# Mutating an antibody Fv against an anti-anti-sigma factor

The starting design is an antibody Fv that sits on a mostly helical face of an anti-anti-sigma factor from an Acidobacteriota bacterium.

Target: MIEKQIADGVITLTVKQDVVATAGVQLKSELMAIIVDDYDQYILDFDQVNSIDSSGVGVLIAAQNDLGRRGNKLKVTNVSAPIHKMFRIMRLDKHFDIEPK

Starting Fv: VH: QVQLVQSGAEVKKPGASVKVSCKASGYKHAFILTHWVRQAPGQGLEWMGETDVIIDEITYNEKFKGKATMTRDTSTSTAYMELSSLRSEDTAVYYCTIHDLFKEELQYWGQGTLVTVSS VL: DIVMTQTPLSLSVTPGQPASISCRSSQSLLDDDNIWEQEWYLQKPGQSPKLLIYKVSSLASGVPDRFSGSGSGTGFTLKISRVEAEDVGVYYCFQFDYLPVTFGGGTKLEIK

Here is the predicted structure of the unmutated complex.
């Protein structure tokens, strides 16, 4: 579900499918296993993500809470317009960095 | 059927406090925004703040910081707003309302709670 | 803060005539794929506000199709093609693209 790239202390995680239903459980498992390691920056690339449900949002919040305990911040990039609007109305831009496409 | 039921009308003296409750029934989603809105007699609607269950945060309109305290009890699906140091200009109808951002048009309003502050 | 300015402040309409209410924001609301969080509410006398229009132009469940909304950016319009007696009340525009969430000042609609 996740394609991992590491360069210059930056880990970039490309999500390969929509984050709905059981995909949210898989994303949680993979994402949480990866972010236990220390990096200078954590990027979650949503270029291929067209839909996310409430469980998927919960995964992002949990990841940010874990990263935040260590003084780190999740950055979600290539966010589609519908998802970006949803994130902003949920006030998630107060909690992690969001870059639209 | 979703309903928001608010506590009954209150009459208070200046300097007192009041706590308004808003109980949601028939609603089972965790991802909601609860807003508090006031309407002074003969006036328009004014947003007081929101409780964001998703990120467990409360955002107050700056005008009401220090006046209002918003809390919730998730086990009873009840939101609360307490107004402190009441003055006559706090006389208003206070509404709770809910947005569920994962469902289109999911918007519900409580019946309103009249708080009257008079000596 | 975004100021939502409604015009007119009041409107007196003969039943069956059209009505139009305008709302202007002090700055452009966010456009994420034409998804502005701008809404219209009707507060009938003695009642809570009720949603009429969400996301600028989408009709809320149970609202008659004689109501319509339009707009983008800074300018939003609510139209009633044929006003009926049950439409009496105060209409509010509402935005929640930006914090703090803001309402317009209201437009009172009365029957002549």
């Amino acid at each position: 579900m996740i394609e991992k790239q590491i360069a210059d202390g930056v880990i970039t995680l490309t999500v390969k499918q929509d984050v709905v239903a059981t995909a949210g459980v898989q994303l949680k498992s993979e994402l949480m296993a990866i972010i236990v390691d220390d990096y200078d920056q954590y990027i979650l690339d949503f270029d291929q993500v067209n839909s996310i449900d409430s469980s998927g949002v919960g995964v992002l919040i949990a990841a940010q809470n874990d990263l935040g305990r260590r003084g780190n911040k999740l950055k979600v990039t290539n966010v589609s317009a519908p998802i970006h609007k949803m994130f902003r109305i949920m006030r998630l831009d107060k909690h992690f960095d969001i870059e639209p496409k | 059927q979703v309903q928001l039921v608010q506590s009954g009308a209150e009459v208070k003296k200046p300097g007192a406090s009041v706590k308004v409750s808003c109980k949601a029934s028939g609603y089972k989603h965790a991802f909601i925004l609860t807003h508090w809105v006031r309407q002074a007699p003969g006036q328009g609607l004014e947003w007081m703040g929101e409780t964001d269950v998703i990120i467990d945060e409360i955002t107050y309109n700056e005008k009401f910081k220090g006046k209002a305290t918003m809390t919730r009890d998730t086990s009873t699906s009840t939101a609360y707003m307490e107004l402190s140091s009441l003055r006559s200009e706090d006389t208003a109808v206070y509404y709770c309302t809910i947005h569920d951002l994962f469902k289109e048009e999911l918007q519900y309003w409580g019946q309103g709670t009249l708080v009257t502050v008079s000596s | 803060d975004i100021v939502m300015t409604q015009t007119p402040l009041s409107l007196s309409v003969t039943p069956g005539q059209p009505a139009s209410i305008s709302c202007r924001s002090s700055q452009s609301l966010l456009d994420d794929d034409n998804i502005w969080e701008q809404e219209w509410y009707l507060q009938k006398p003695g009642q809570s506000p009720k949603l009429l229009i969400y996301k600028v132009s989408s009709l809320a469940s149970g609202v008659p199709d004689r109501f319509s909304g339009s707009g983008s950016g800074t300018g939003f319009t609510l139209k009633i093609s044929r006003v009926e007696a049950e439409d009496v009340g105060v209409y509010y525009c509402f935005q929640f693209d930006y914090l703090p969430v803001t309402f317009g000042g209201g437009t009172k609609l009365e029957i002549k």

Every structure and binding effect here is computed, and none is measured. Heavy and light chain residues carry H: and L: and are numbered sequentially along each chain; target residues have no prefix.

The heavy chain covers a largely hydrophobic patch. H:F102 lies against D53, S54, V57, M86 and M90, flanked by H:L101 on I89 and M90 and H:I54 on I61 and M90. Nearby, H:E50 and H:E57 form salt bridges with R91 and K94, while the light chain gathers around K85, R88 and I89. Each mutant is compared with the parent, the best design up to that point.

## H:F31L/L:L30D

H:F31 has no steady target contact, while L:L30 rests on R88 and hydrogen-bonds to K85 through its backbone. Predicted binding after both mutations remains comparable, and the parent stays. The new leucine touches S54, and the aspartate forms a salt bridge with K85 in place of the old contacts. Gains and losses may simply cancel.

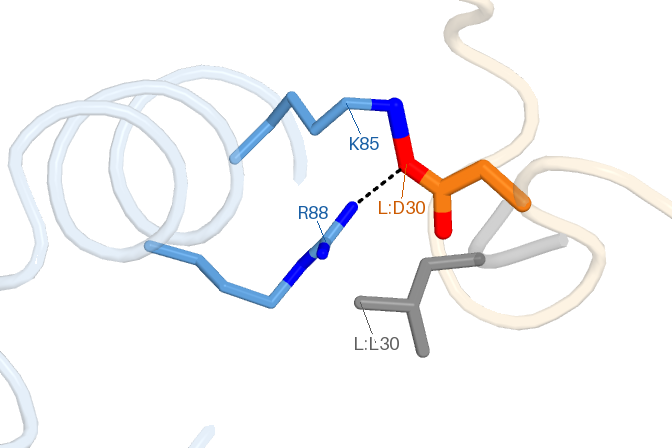
L:L30D beside K85 and R88, with the old side chain gray, the new one orange and target residues blue. The close-ups each come from a single predicted structure, whose polar contacts are dashed; the description keeps to bonds found in a majority of the models.

## H:F102Y/L:L99A

H:F102 fills the patch around V57, M86 and M90, and L:L99 leans on R91. Carrying these mutations, the Fv is predicted to bind worse than the parent. The complex cannot be modelled with confidence, so the new contacts are unknown. Burying a hydroxyl could be costly, as could stripping the cover from R91, but the two cannot be separated.

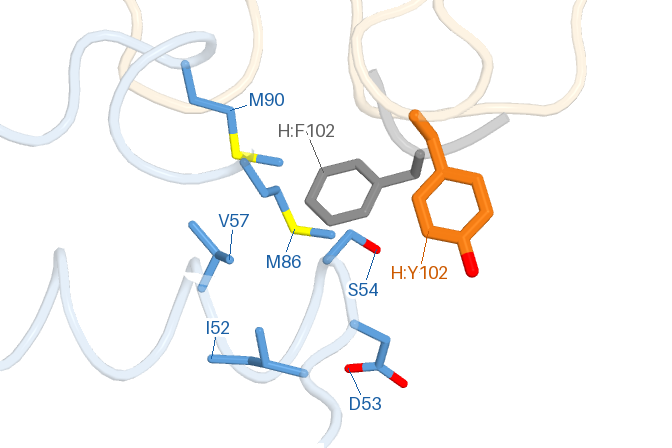
H:F102Y with I52, D53, S54, V57, M86 and M90.

## L:I35P

L:I35 touches K85 and hydrogen-bonds to it through the backbone. Were the Fv to take on proline here, the expected result would be little change in binding, so the parent stays. The hydrogen bond survives without the packing. Elsewhere, H:F31 meets V57 and the L:F96 backbone bonds to R91. The isoleucine side chain seems dispensable.

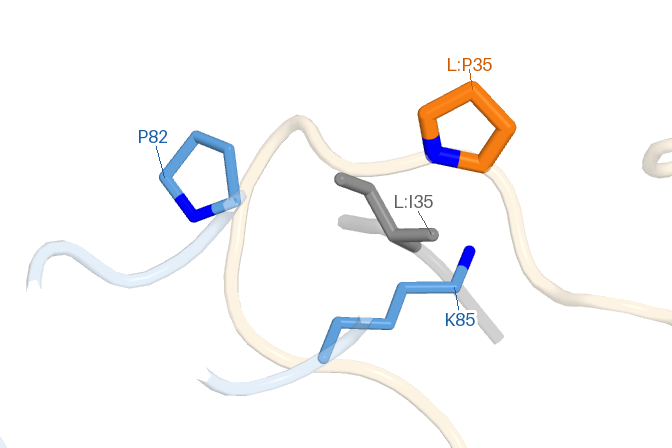
L:I35P near P82 and K85.

## H:T59I

H:T59 only grazes K94. After H:T59I, the computed affinity is about the same, and the mutation is not kept. Isoleucine just brushes R91 instead, probably too lightly for its extra hydrophobic surface to matter.

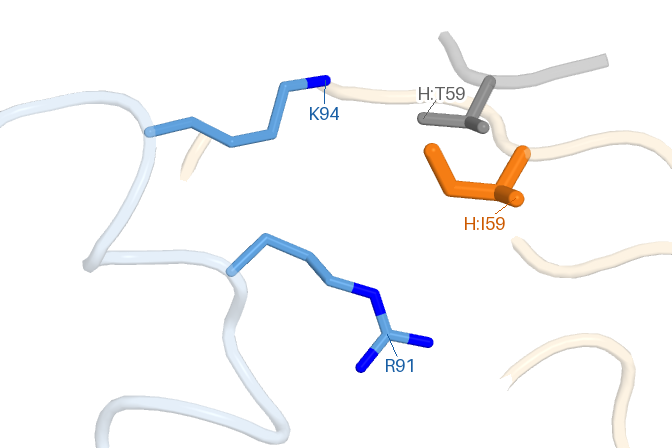
H:T59I near R91 and K94.

## H:I54Y

H:I54 sits against I61 and M90. As a variant of the parent, H:I54Y is a stronger predicted binder, and it becomes the new parent. Tyrosine keeps those contacts, reaches L92 and hydrogen-bonds to the M90 backbone. Around it, H:F31 gains contact with M90, H:E57 with K94 and L:D31 with K85. Tyrosine plausibly suits this spot because its ring covers hydrophobic side chains while its hydroxyl can satisfy a polar main-chain group.

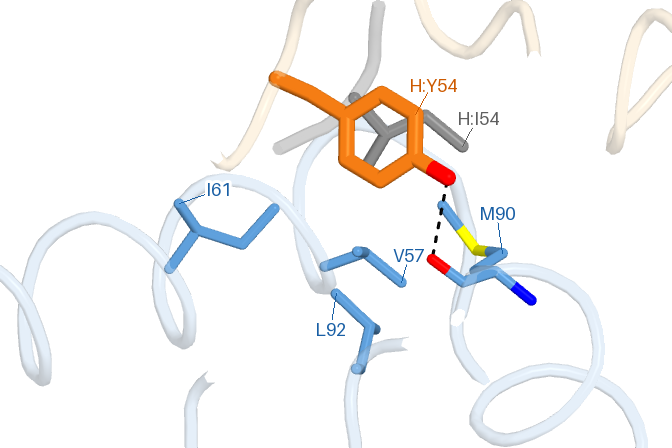
H:I54Y among V57, I61, M90 and L92.

## H:Y54G

H:Y54 now spans I61, M90 and L92 and bonds to the M90 backbone. Following H:Y54G, modelled binding is reduced. Glycine scarcely reaches I61, and although H:F31 picks up that residue, other contacts go, including a salt bridge between L:D97 and R88. Removing the side chain probably leaves the patch poorly covered and the loop looser.

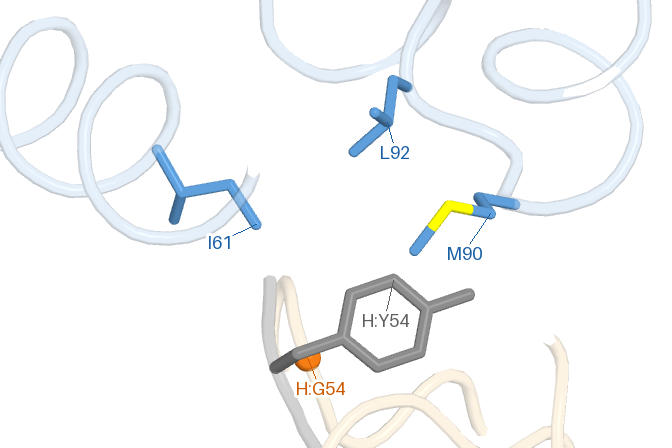
H:Y54G with I61, M90 and L92.

## H:Y54F

This mutation removes only the hydroxyl from the tyrosine lying on I61, M90 and L92. Predicted binding deteriorates. Phenylalanine holds on to I61 alone, and neighbouring H:I55, H:E57 and H:T59 lose contacts too, though the light chain gains some at A81 and K85. The hydrogen bond to M90 may be what seats the ring and its loop.

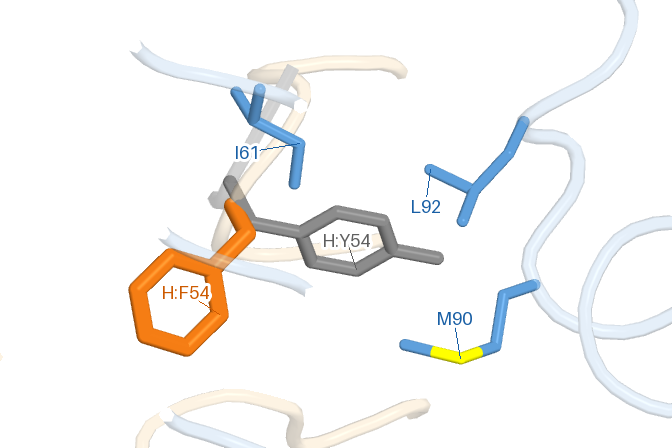
H:Y54F with I61, M90 and L92.

## H:F31L

In the current parent, H:F31 touches S54 and M90. With leucine there, the Fv is expected to bind worse. H:L31 finds no steady contact, and H:Y54 shifts toward V57, losing L92 and its hydrogen bond. The phenylalanine may brace the tyrosine. That would fit the earlier tolerance of H:F31L, when position 54 was isoleucine, although L:L30D was also present then.

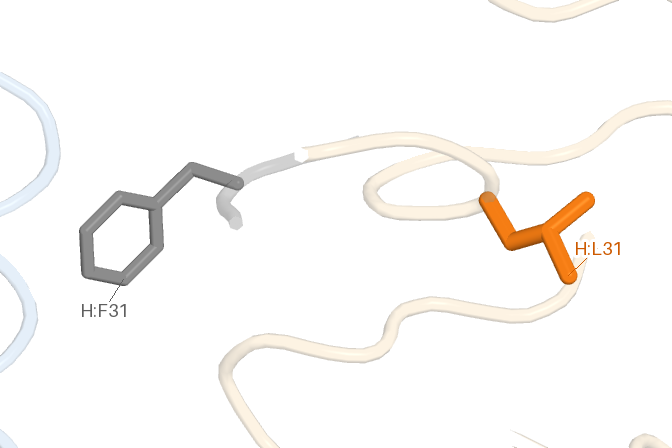
H:F31L, with the old binder laid onto the new pose and no target residue close enough to draw.

## H:Y54F/H:D100E

H:Y54 has its packing and its bond to M90, whereas H:D100 makes no steady target contact. Taking on this pair would mean a predicted loss of binding. The phenylalanine lies across V57, G58, I61 and M90, but lacks L92 and the hydrogen bond. The glutamate engages nothing on the target. Since H:Y54F also falls short alone, the missing hydroxyl is the likely cause.

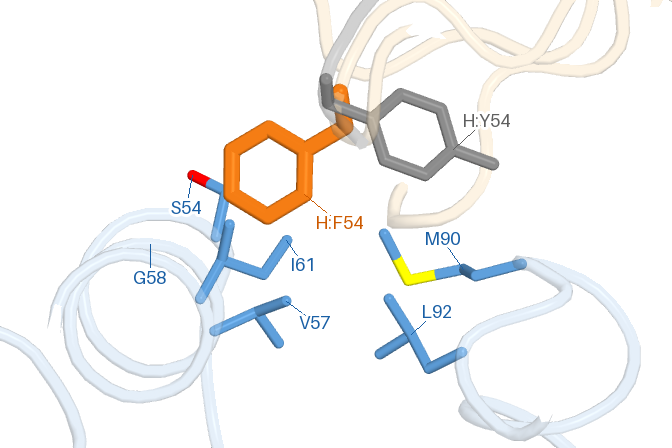
H:Y54F with S54, V57, G58, I61, M90 and L92.

## H:F102R

H:F102 still nestles among D53, S54, V57, M86 and M90. After H:F102R, the computed affinity is far lower, and no reliable binding pose emerges. D53 might look like a partner for arginine, but much of this site is hydrophobic and probably cannot accommodate a charge. Together with the mutant containing H:F102Y, this suggests a preference for a nonpolar ring.

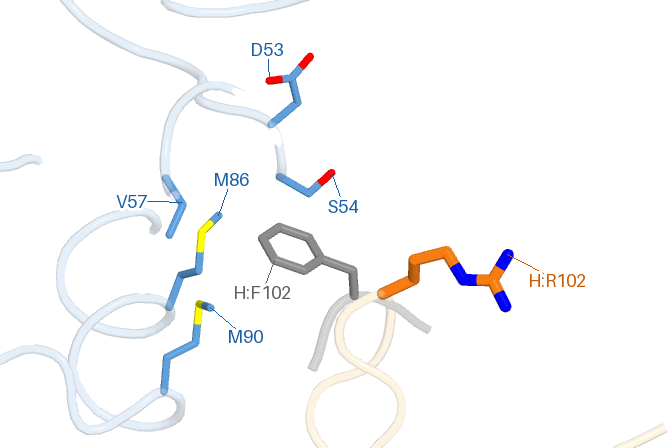
H:F102R laid onto the parent's pose, with D53, S54, V57, M86 and M90.

## H:I55V/L:Y98W

H:I55 contacts I61, R91, L92 and H95 in this parent, and L:Y98 lies against R88. The double mutant is predicted to be a much weaker binder. Valine, one carbon shorter, retains only H95, while tryptophan still rests on R88. The lost packing at H:55 is the more visible explanation, though the bulkier tryptophan could contribute.

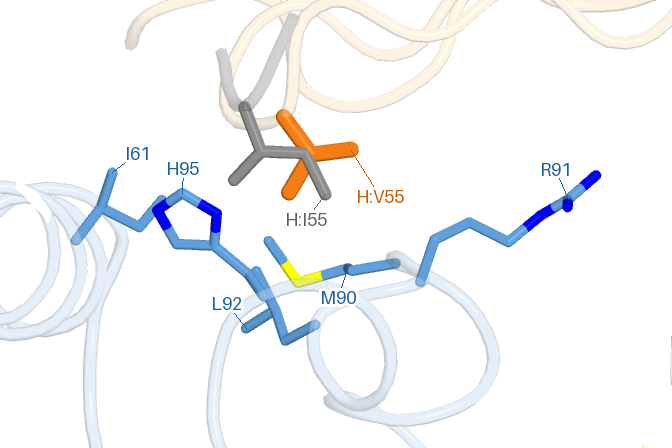
H:I55V with I61, M90, R91, L92 and H95.

## L:I35P

With H:Y54 in place, L:I35 contacts the target only through its backbone hydrogen bond to K85. Following L:I35P, predicted binding is enhanced, and this mutant becomes the parent. The bond persists and L:D31 loses its touch on K85, so the contacts do not explain the gain. Proline may stiffen CDR-L1 in a useful shape. If so, the benefit depends on context, since the same mutation was neutral in the starting design.

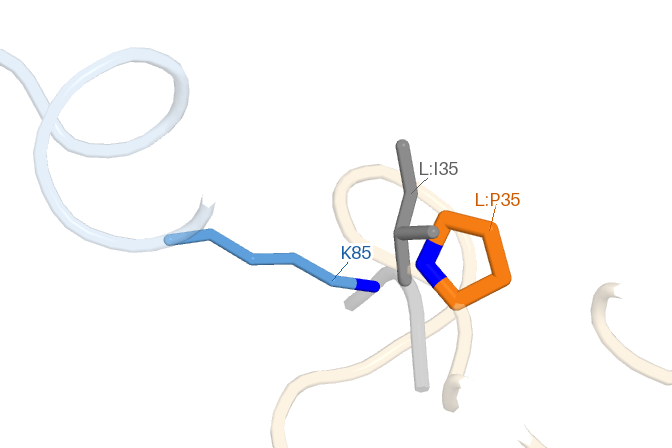
L:I35P beside K85.

## H:Y54N/L:Y98I

The two tyrosines work at different sites: H:Y54 on I61, M90 and L92, and L:Y98 on R88. Modelled binding deteriorates sharply when both are replaced. Asparagine hardly reaches I61, and isoleucine has no steady contact. Either loss could matter, but asparagine is probably too short and too polar to stand in for a ring with a hydroxyl at its tip.

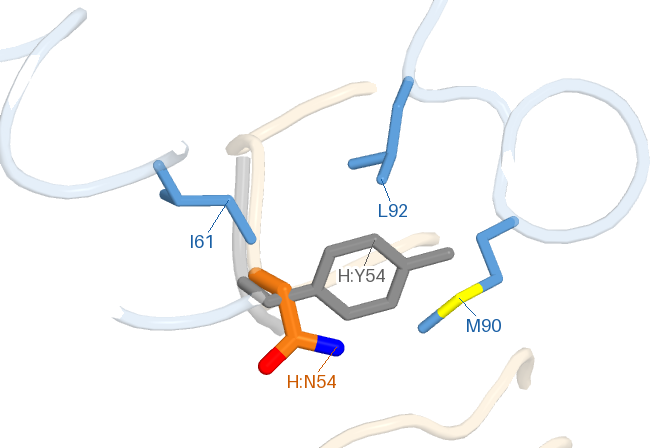
H:Y54N with I61, M90 and L92.

## H:D100E/H:L101F

H:D100 has no steady target contact, and H:L101 touches only M90 in this parent. Carrying both mutations, the Fv is predicted to bind better, and the pair is carried forward. Phenylalanine spans I89 and M90, while the glutamate still makes no lasting contact. Broader coverage of the hydrophobic surface is a plausible reason, but neither mutation is tested alone, and H:E100 could help by shaping CDR-H3.

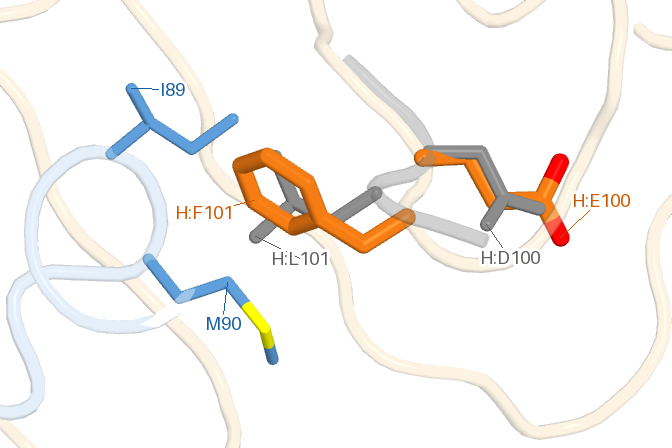
H:L101F and H:D100E with I89 and M90.

## H:H29Y/L:A60F

Neither H:H29 nor L:A60 is in steady contact with the target. With aromatic replacements at both, the expected result is essentially no change in binding, and the parent stays. Neither new ring engages the target, so the added bulk apparently has nothing to pack against there.

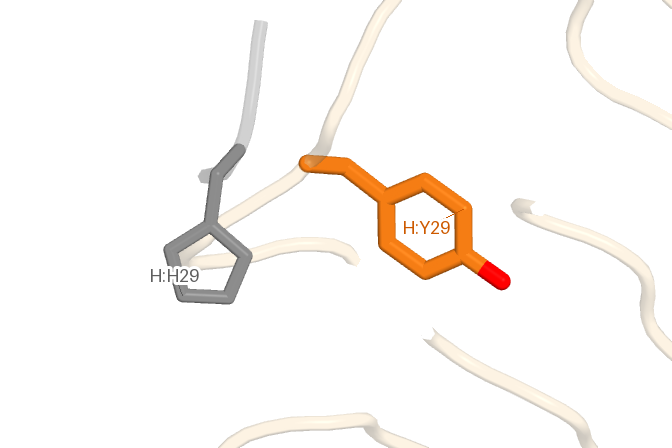
H:H29Y, with no target residue close enough to draw.

## H:D52N/L:D33Y

Neither aspartate holds a steady target contact in the parent. After these mutations, the predicted affinity is lower. Yet asparagine hydrogen-bonds to the M90 backbone and tyrosine packs against A81 and P82, while H:I55 loses L92. The new contacts do not account for the drop. Disturbing CDR-H2 may be to blame, or removing two negative charges opposite a surface rich in lysine and arginine.

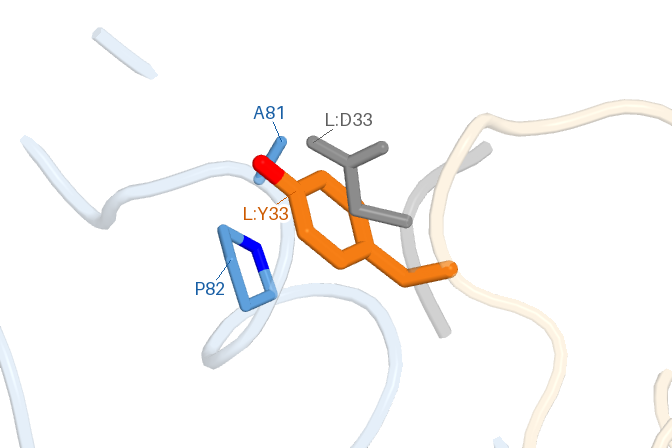
L:D33Y with A81 and P82.

## H:H29Y

Here H:H29, which has no steady target contact, is mutated alone. The mutant is predicted to be about as effective a binder as the parent, which is retained. Tyrosine stays clear of the target too, suggesting that this position has little influence on the interface.

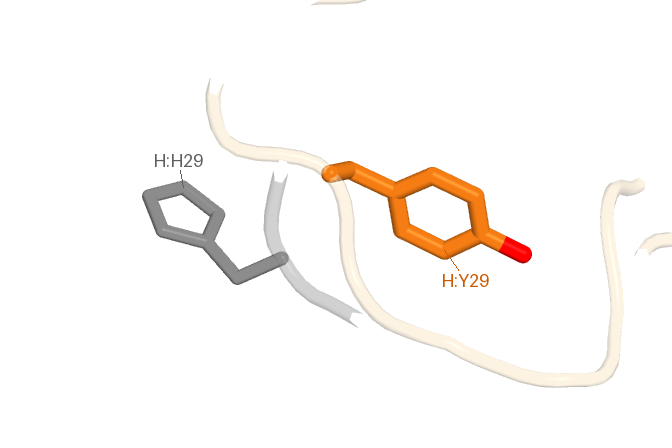
H:H29Y on its own, with no target residue near enough to be shown.

## What this target wants

The best design carries H:I54Y, H:D100E, H:L101F and L:I35P. It is predicted to bind far better than the starting Fv, with a confidently modelled interface.

Best design: VH: QVQLVQSGAEVKKPGASVKVSCKASGYKHAFILTHWVRQAPGQGLEWMGETDVYIDEITYNEKFKGKATMTRDTSTSTAYMELSSLRSEDTAVYYCTIHEFFKEELQYWGQGTLVTVSS VL: DIVMTQTPLSLSVTPGQPASISCRSSQSLLDDDNPWEQEWYLQKPGQSPKLLIYKVSSLASGVPDRFSGSGSGTGFTLKISRVEAEDVGVYYCFQFDYLPVTFGGGTKLEIK

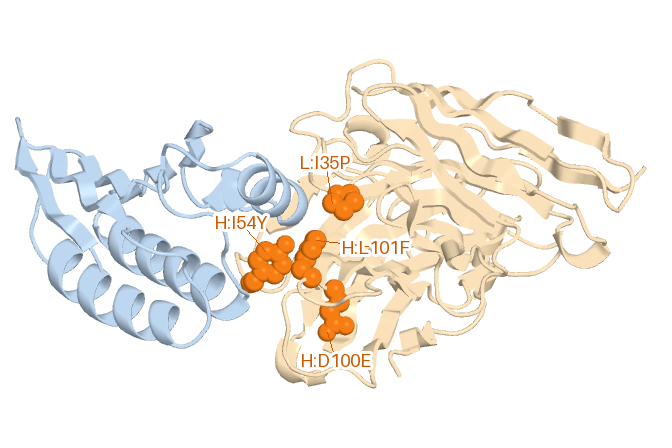
The whole complex, with the target pale blue, the Fv pale orange and side chains that differ from the start as orange spheres.

The predictions favor aromatic side chains gathered around M90. H:F102 covers the V57 and M86 side, H:F31 joins it on S54 and V57, and H:F101, introduced with H:E100, extends to I89. At H:54 they favor tyrosine, which both packs against I61 and L92 and bonds to the M90 backbone. Beside it, H:I55 reaches I61, R91, L92 and H95.

The basic rim is met by acidic and bulky side chains. H:E50 pairs with R91, and L:D31 and L:D97 with R88, while L:L99 and L:Y98 pack along those respective arginines. Proline at L:35 is favored in the H:Y54 background, for reasons the contacts leave open.

The predictions argue against charge at H:102, a smaller side chain at H:31 once H:Y54 is present, and shrinking H:54 or removing its hydroxyl. Evidence from paired mutations also suggests caution about tyrosine at H:102, trimming H:I55 or L:L99, replacing L:Y98, and neutralizing H:D52 and L:D33. Extra bulk at H:29, H:59 or L:60 brings no predicted benefit.